Reading a mixed greasy and charged site: one minibinder followed change by change

The target is an anti-sigma factor antagonist from Actinophytocola sp., and the site poses an awkward problem. Its helices and loops offer a greasy surface (Leu65, Leu69, Pro94, Val97, Leu100, Val103) that wants to be buried, but charges are scattered through it: Asp26, Asp70, Asp72 and Glu73 on the acidic side, Arg76, Arg93 and Arg102 on the basic side. A binder has to cover the grease without stranding a charge or facing it with its like.

Target sequence: MERVLLDLAQEMVGDAVVVRAAGEIDLVSAPEFRSHLERACAHATPPEHVVADLTGVSFLGSAGLSVLLDIDERCRNRHTPLRVVATSPGTVRPLQVTGLDRVLNVVASLTEVPRPR

The starting design is a 92-residue helical minibinder. Helix 3 brought Met53, Lys56, Val57, Arg59, Arg60 and Leu61 to the target, helix 4 brought Pro70 and Lys73, and helix 5 brought Asp82, Phe85, Phe88 and Val89.

Starting design: SEKELFKELFNKIERIILENAGKLSDEEMDKKIKEIIQSYKKESPEVGKAGKMLLKVARRLGFNKEALEPIKKLAVVVFLKDRKFAEFVKEN

Modelled complex:
């Protein structure tokens, strides 16, 4: 793959291991998205949690939804739950139409991610 | 054929939930559905992956009617490539 359709970065923000995504999460880019989230999930230890920050994402395809479901389960099993930041129509609409906004913990910004108590 | 095989799997998962909700424990329901998914995975890895997505929804929402609506929605789109998925989202 000679061209990057998706930019990914990982950083710690308080008790959150944040994976920040920008671009399109589609059939081609979903493997890289998965790989970064798997790494973030493996890095996090309780009481930390994982955040998939999709603020910069313009398209969230079905392959991306599959990744989020897999990672949600993995993070839950490790007691480092996943939060998904989704604000644009390109991410919010796919989550709403599939009903996965009822399954995944979707928030409107990083500042809405609860701090562990 | 993959779509037809998946419809078969979806129907079996739906039936298991409808017939056993409130009668079996979550662990028993999970095992039942997982075993059926494994049999379909042997015929098609892609159908197996799709079935696992449905199981994950049930794990999160409960093995009951509340999970069926998102499961049905996901079943419609799971084999759609990006262009067709984008069209589905736009139309709904």
């Amino acid at each position: 793959m000679e061209r990057v359709l998706l930019d990914l970065a990982q950083e710690m923000v308080g008790d959150a291991v944040v994976v920040r995504a920008a671009g399109e999460i589609d059939l081609v880019s979903a493997p890289e998205f998965r790989s970064h989230l798997e790494r973030a999930c493996a890095h996090a230890t309780p009481p930390e949690h994982v955040v998939a920050d999709l603020t910069g994402v313009s398209f969230l395809g079905s392959a991306g939804l599959s990744v989020l479901l897999d990672i949600d389960e993995r993070c839950r099993n490790r007691h480092t739950p996943l939060r998904v930041v989704a604000t644009s129509p390109g991410t919010v609409r796919p989550l709403q139409v599939t009903g996965l906004d009822r399954v995944l913990n979707v928030v409107a910004s990083l500042t809405e991610v609860p701090r562990p108590r | 054929s993959e779509k037809e095989l998946f419809k078969e799997l979806f129907n079996k998962i739906e039936r298991i939930i409808l017939e056993n909700a409130g009668k079996l424990s979550d662990e028993e329901m999970d095992k039942k559905i997982k075993e059926i998914i494994q049999s379909y995975k042997k015929e098609s890895p892609e159908v197996g992956k799709a079935g696992k997505m449905l199981l994950k929804v049930a794990r999160r929402l409960g093995f009951n009617k509340e999970a069926l609506e998102p499961i049905k929605k996901l079943a419609v789109v799971v084999f759609l490539k990006d262009r067709k998925f984008a069209e589905f989202v736009k139309e709904n």

The structures here are computed, and so are the verdicts on binding, which reflect how good each interface looked to a model and have no experiment behind them. Each step below was compared with the template, meaning the best design up to that point.

1. This step combined Asp82 to Thr with Asn92 to Arg. It is this double variant whose binding to the target was assessed, and that binding was predicted to be far weaker than the template's. In the template, Asp82 on helix 5 packed against the target's Asp26 and Phe59, and its side chain hydrogen-bonded to the backbone of Leu27, despite the like charge of Asp26 nearby. Asn92, at the chain's end, touched Val97 and made a backbone hydrogen bond to Arg93. The variant gave no placement reliable enough to read, so the cause stays open. The template was unchanged.

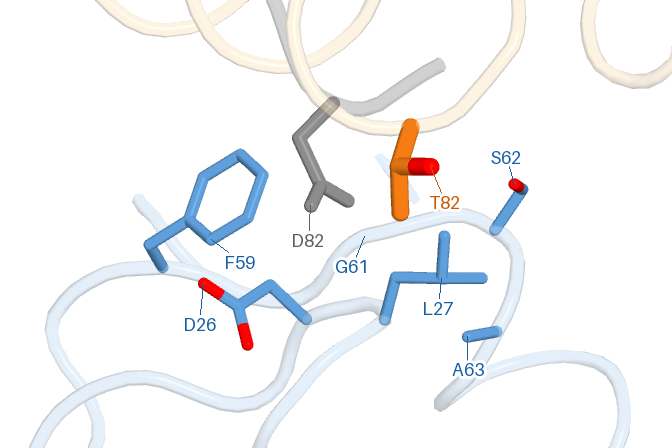
Close-up of Asp82 to Thr, with the old side chain in gray, the new one in orange and target residues including Asp26, Leu27 and Phe59 in blue. In every panel, a dashed line is a polar contact in that particular model; some don't hold up in repeat predictions, and the text doesn't count them.

2. Here the changes were Pro70 to Glu and Phe88 to Ile. Against the template, the variant lost heavily on predicted affinity. Pro70, on helix 4, had rested against the target's Arg102, and Phe88, on helix 5, against Val97. No trustworthy pose came out, so the new contacts are unknown. Ile is still greasy but has no aromatic ring, and losing that ring may have hurt; the Glu could equally be to blame. The template stayed put.

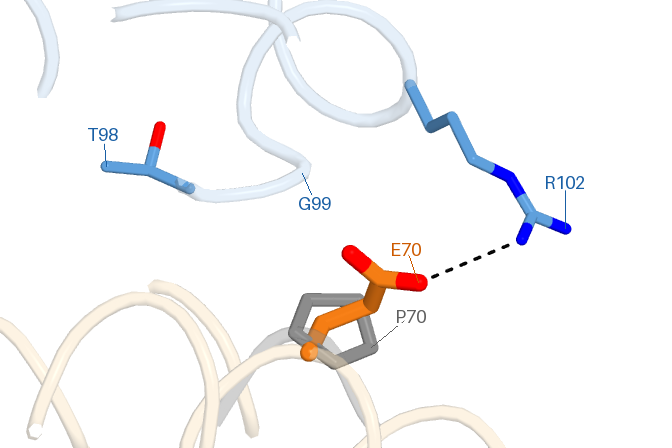
Close-up of Pro70 to Glu, with the target's Thr98, Gly99 and Arg102.

3. Two lysines were swapped for acids: Lys34 to Glu on helix 2 and Lys84 to Glu on helix 5. The pair was expected to improve binding, and it became the new template. Neither position had a steady contact with the target, before or after. The contacts therefore don't explain the gain. Both changes replace a positive charge with a negative one, so an effect of overall charge is possible, but that is only a guess.

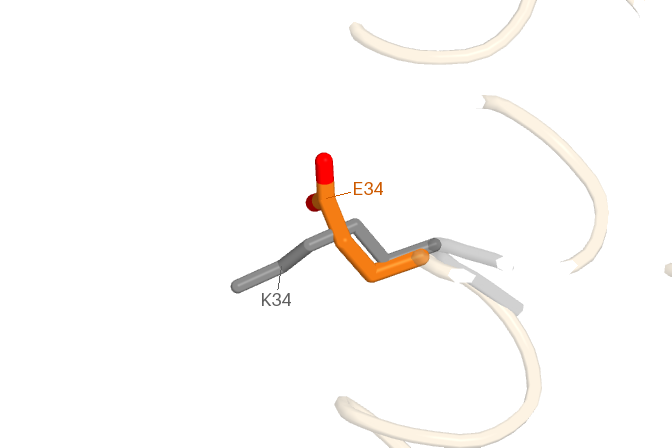
Close-up of Lys34 to Glu, where no target residue is close enough to be drawn.

4. Next came Glu69 to Tyr and Asn92 to Phe. Against the template, the pair was predicted to leave a poorer binder. Glu69, on helix 4, had formed a salt bridge with the target's Arg102; Tyr69 only packed against that arginine. Phe92 kept the contact with Val97 and added a backbone hydrogen bond to Arg93, while Leu80 lost its backbone hydrogen bond to Ser62. Giving up the charge pairing with Arg102 probably cost something, though the two changes can't be separated. The template was kept.

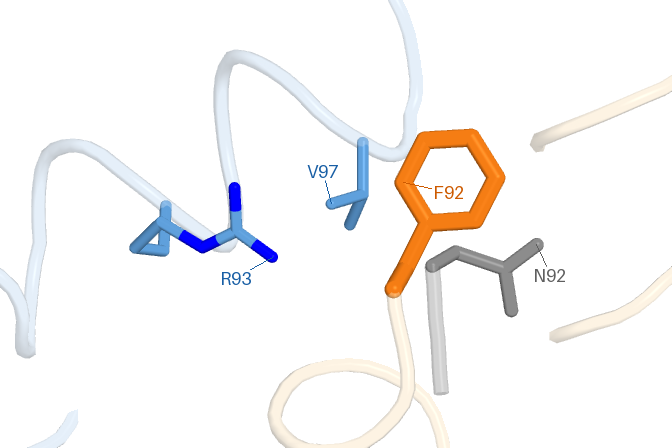
Close-up of Asn92 to Phe, with the target's Arg93 and Val97.

5. Three changes arrived together: Leu74 to Trp, Phe85 to Gly and Phe88 to Glu. It is this triple variant whose binding was assessed, and it was predicted to be far weaker than the template's. Leu74, on helix 4, had covered Leu100. Phe85 was the broadest greasy contact on helix 5, reaching the target's Gly61, Ser62, Leu65, Pro94 and Thr98, and Phe88 sat on Val97. The model found no dependable pose. Glycine has no side chain to fill the space Phe85 had occupied, a likely part of the trouble. The template stood.

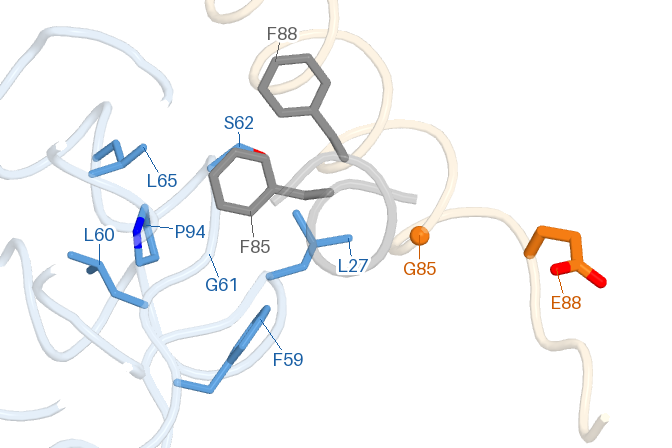
Close-up of Phe85 to Gly and Phe88 to Glu, laid onto the earlier design's pose, with target residues including Phe59, Leu65 and Pro94.

6. This step paired Leu74 to Gln with Phe88 to Gly. Against the template, the variant lost by a wide margin on predicted affinity. The template's Leu74 packed on the target's Leu100 and its Phe88 on Val97, so both changes took greasy surface away from greasy partners. That fits the result, but again no pose was firm enough to show what replaced those contacts. The template carried on as before.

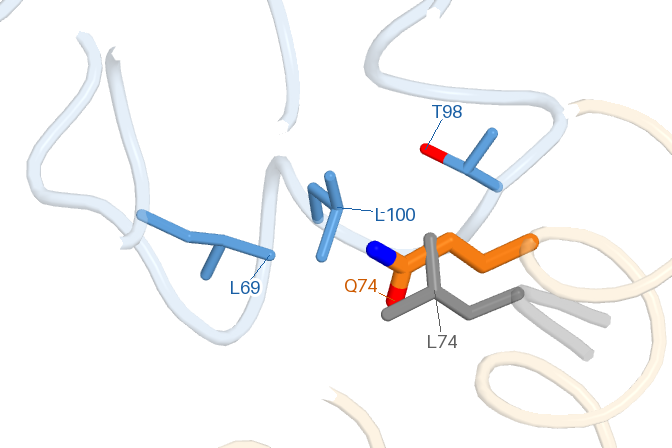
Close-up of Leu74 to Gln, with the target's Leu69, Thr98 and Leu100.

7. Arg60 to Lys on helix 3 was combined with Asn92 to Glu. The pair was expected to weaken binding. Yet Lys60 kept nearly everything Arg60 had: the salt bridge with the target's Asp72, the packing on Arg76 and Val103, and the side-chain hydrogen bond to the backbone of Val103. It even sat clear of Arg117, a like charge that Arg60 had been near. Glu92 still touched Val97. The listed contacts don't account for the drop. The template remained.

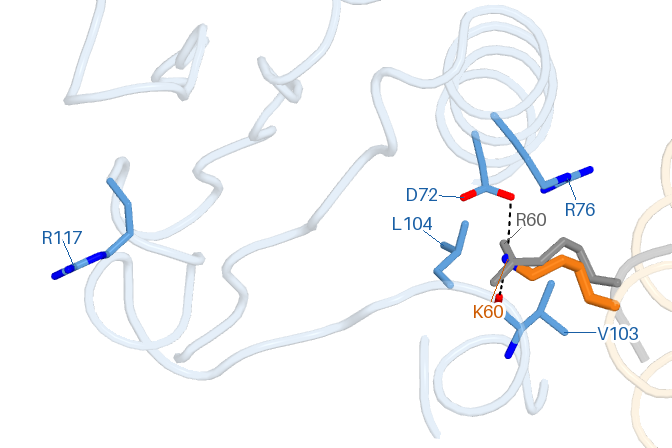
Close-up of Arg60 to Lys, with target residues including Asp72, Arg76 and Val103.

8. Helix 5 took three changes at once: Asp82 to Tyr, Phe85 to Leu and Phe88 to Ile. Against the template, they were predicted to leave a much poorer binder. Asp82 had touched Asp26, Leu27 and Phe59 on the target, Phe85 had covered the stretch from Gly61 to Leu65 plus Pro94 and Thr98, and Phe88 had met Val97. No convincing pose emerged. Leu and Ile are greasy too, so the loss of two aromatic rings may matter here more than any loss of greasiness. The template did not move.

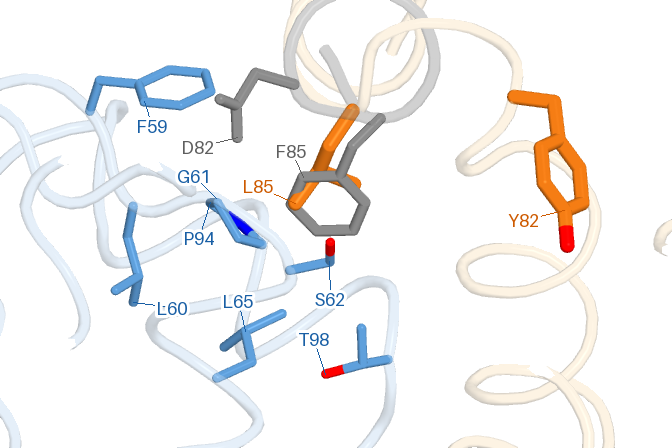
Close-up of Phe85 to Leu and Asp82 to Tyr, with target residues including Phe59, Leu65 and Pro94.

9. The changes were Pro70 to Ala, Asp82 to Glu and Val89 to Ala. It is this variant whose binding was assessed, and it was predicted to be far weaker than the template's. Ala70 let go of the target's Gly99 and Arg102. Glu82 left Asp26, Leu27 and Phe59 for Gly61 and the polar groups of Ser62 and Ala63. Ala89 kept Pro94 but lost Arg93 and Val97. Glu69's salt bridge with Arg102 went too. Two side chains had been cut down to alanine, and the lost packing plausibly outweighed the new hydrogen bonds. The template held.

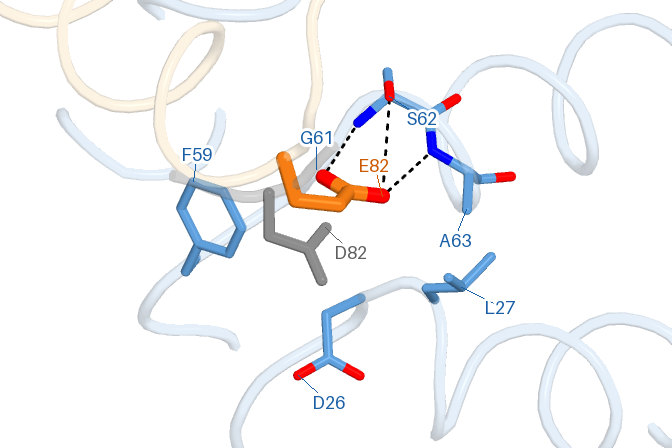
Close-up of Asp82 to Glu, with target residues including Asp26, Phe59 and Ser62.

10. Pro70 to Val, Phe85 to Tyr and Phe88 to Tyr were made together. Against the template, the variant won on predicted affinity and took over as the template. Tyr85 packed on the target's Phe59, Leu60, Gly61, Ser62 and Leu65, and its side chain hydrogen-bonded to the backbone of Leu60. Tyr88 stayed on Val97, and Val70 kept Gly99 while releasing Arg102. There were losses, including Asp82's hydrogen bond to Leu27. Tyrosine keeps the ring and adds a polar group, which may suit this mixed surface, but no single change can claim the gain.

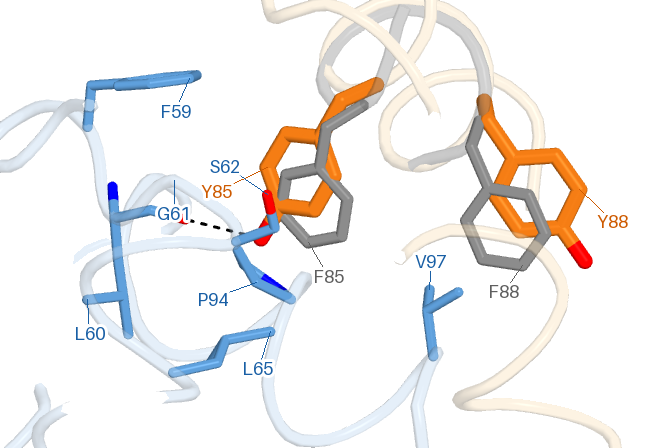
Close-up of Phe85 to Tyr and Phe88 to Tyr, with target residues including Phe59, Leu60 and Val97.

11. Leu74 to Ala came with Ala86 to His. The pair was expected to weaken binding severely. In the new template, Leu74 covered the target's Thr98 and Leu100; Ala74 was left with a faint contact to Thr98. His86 gained packing on Phe59, and Val77 moved onto Thr98. The likeliest reason is that alanine is too small to cover Leu100, though the histidine can't be cleared. The template stayed.

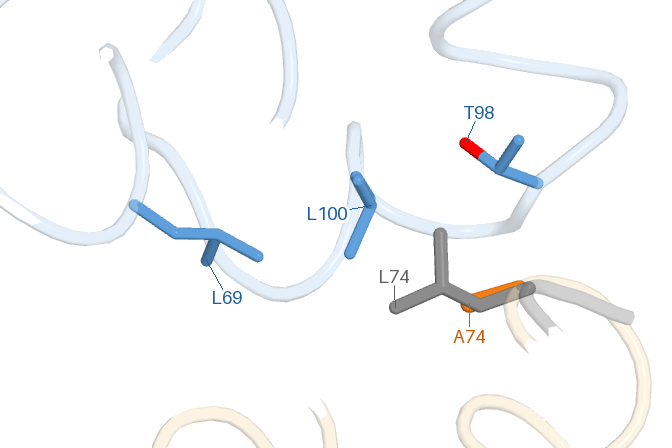
Close-up of Leu74 to Ala, with the target's Leu69, Thr98 and Leu100.

12. Arg60 to Glu was paired with Val78 to Ser. Against the template, this was predicted to leave a much poorer binder. The charge reversal swapped partners: Glu60 bridged to the target's Arg76 but now sat near Asp72, a like charge, and lost the hydrogen bond to Val103's backbone. Position 78 only grazed Ser62 either way. Giving up the pairing with Asp72 is the plausible cost. The template was retained.

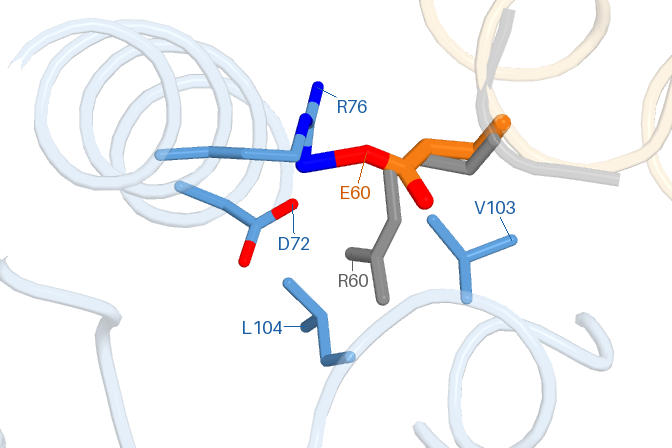
Close-up of Arg60 to Glu, with target residues including Asp72, Arg76 and Val103.

13. Met53 to Ile, Arg60 to Asp and Val70 to Glu were tried as a set. It is this variant whose binding was assessed, and it was predicted to be far weaker than the template's. Met53, on helix 3, had packed on the target's Ser66 and Leu69, Arg60 had paired with Asp72, and Val70 had sat on Gly99. No usable pose resulted. Asp60 would put an acid where the target already has Asp72, a reasonable suspect among three. The template went forward unaltered.

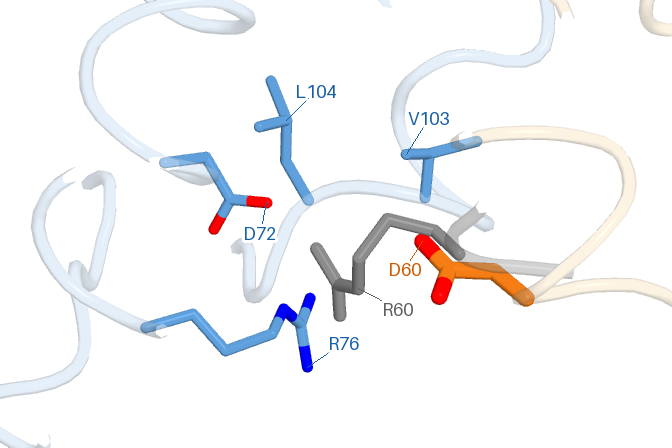
Close-up of Arg60 to Asp, with target residues including Asp72, Arg76 and Val103.

14. Here Val57 to Trp, Arg59 to Tyr and Leu74 to Gln were combined. Against the template, the variant lost badly on predicted affinity. Trp57 actually covered more of the target, reaching Leu69 and Leu100 as well as Val103, and Gln74 hydrogen-bonded to the backbone of Thr98. But Tyr59 gave up Arg59's salt bridge with Glu73 and found no steady contact, and Met53 lost Ser66. Lys56 picked up the bridge to Glu73 while losing packing on Leu69 and Asp70. Wider greasy contact evidently did not make up for the rest. The template survived.

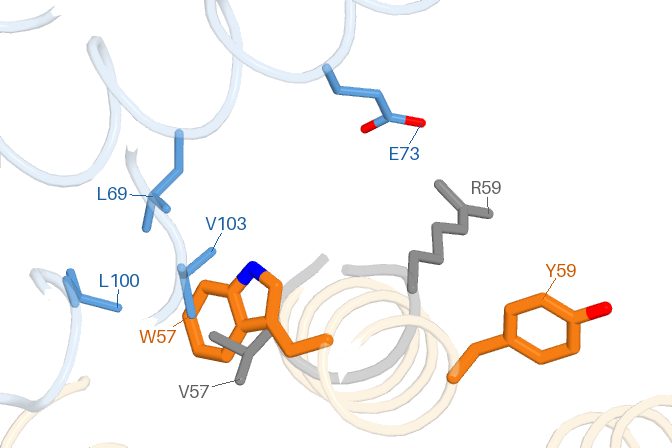
Close-up of Val57 to Trp and Arg59 to Tyr, with the target's Leu69, Glu73, Leu100 and Val103.

15. Leu61 to Phe on helix 3 joined Tyr88 to Leu on helix 5. The pair was expected to weaken binding greatly. Phe61 kept the target's Val103 and added Arg102, and Leu88 still packed on Val97. Elsewhere, Lys56 lost Leu69, Asp82 lost Phe59, and Val89 lost its backbone hydrogen bond to Arg93. Losing the ring at 88 may have contributed, but the contacts explain only part of so large a drop. The template was not replaced.

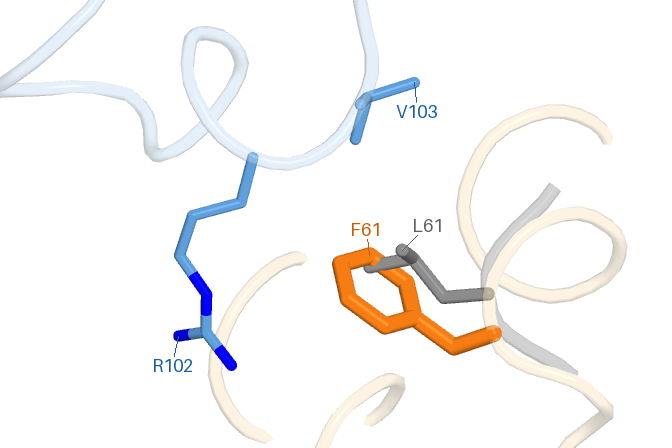
Close-up of Leu61 to Phe, with the target's Arg102 and Val103.

16. Tyr85 to Leu was made with Lys90 to Leu. Against the template, the pair was predicted to leave a much poorer binder. Leu85 abandoned the whole stretch from Phe59 to Leu65, along with the hydrogen bond to Leu60, and packed on Pro94 and Val97 instead. Lys90 had barely met Arg93, so little was lost there directly. Val57 also came off Val103. Leucine is smaller than tyrosine and has no ring, which probably explains the lost coverage. The template continued.

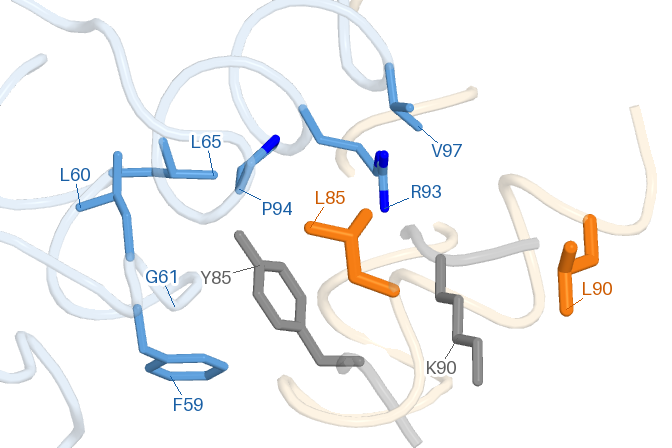
Close-up of Tyr85 to Leu and Lys90 to Leu, with target residues including Phe59, Leu60, Pro94 and Val97.

17. The changes were Ala21 to Glu, Val78 to Leu and Tyr85 to Phe. It is this variant whose binding was assessed, and it was predicted to be about on par with the template's. Phe85 gave up the hydrogen bond to Leu60 but kept Phe59, Gly61, Ser62 and Leu65, and added Pro94 and Thr98. Glu21 touched nothing, and Leu78 hardly met Ser66. Lys56 gained a salt bridge with Glu73, while Leu74 lost Thr98. The retained ring may be why so little changed. With no gain, the template stayed.

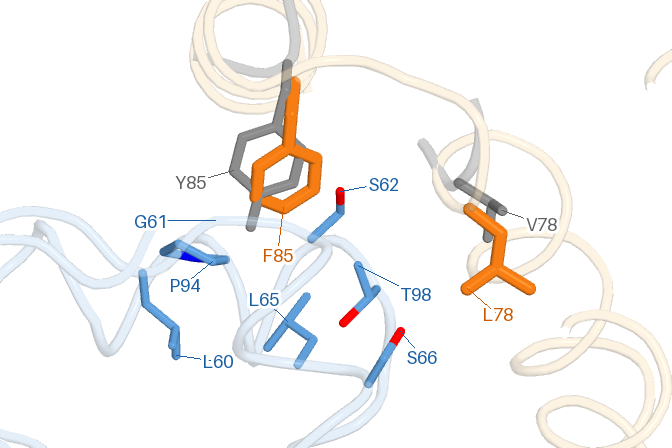
Close-up of Tyr85 to Phe and Val78 to Leu, with target residues including Leu60, Leu65, Pro94 and Thr98.

The best design was therefore the one from step 10, which also carries the two glutamates from step 3. It was predicted to bind far better than the starting design, with a confidently modelled interface.

Final design: SEKELFKELFNKIERIILENAGKLSDEEMDKKIEEIIQSYKKESPEVGKAGKMLLKVARRLGFNKEALEVIKKLAVVVFLKDREYAEYVKEN

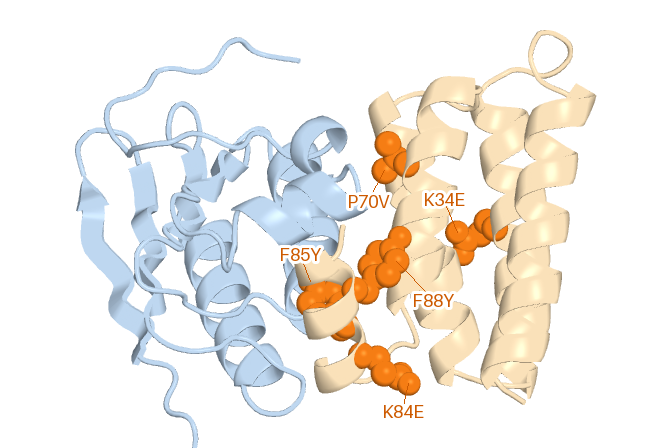
The whole final complex, with the target in pale blue, the binder in pale orange and the side chains that differ from the start as orange spheres.

What do the predictions favor against this target? On helix 5, an aromatic residue at 85 and at 88. Tyr and Phe both served at 85, while Gly and Leu appeared only in failures; at 88, every variant without a ring (Ile, Glu, Gly, Leu) did much worse. On helix 4, keep Leu74 over Thr98 and Leu100, since Trp, Gln and Ala all came with large losses. Val at 70 was part of a gain, whereas Glu and Ala there were part of large losses.

On helix 3, keep Arg60 facing the target's Asp72. Lys came with a plain loss, and Glu and Asp with large ones. Arg59, paired with Glu73, and the greasy Met53, Val57 and Leu61 are best left alone, though each was tested only once. Asp82 and Asn92 look awkward on paper, yet none of their replacements came with a gain. Glu at 34 and 84 helped as a pair, for reasons the contacts don't show.

The things to avoid are shrinking the greasy side chains, putting acids beside Asp72, and assuming that more contact means better binding. Almost every change was tested in company, so treat these as strong hints about positions, not proof about single residues.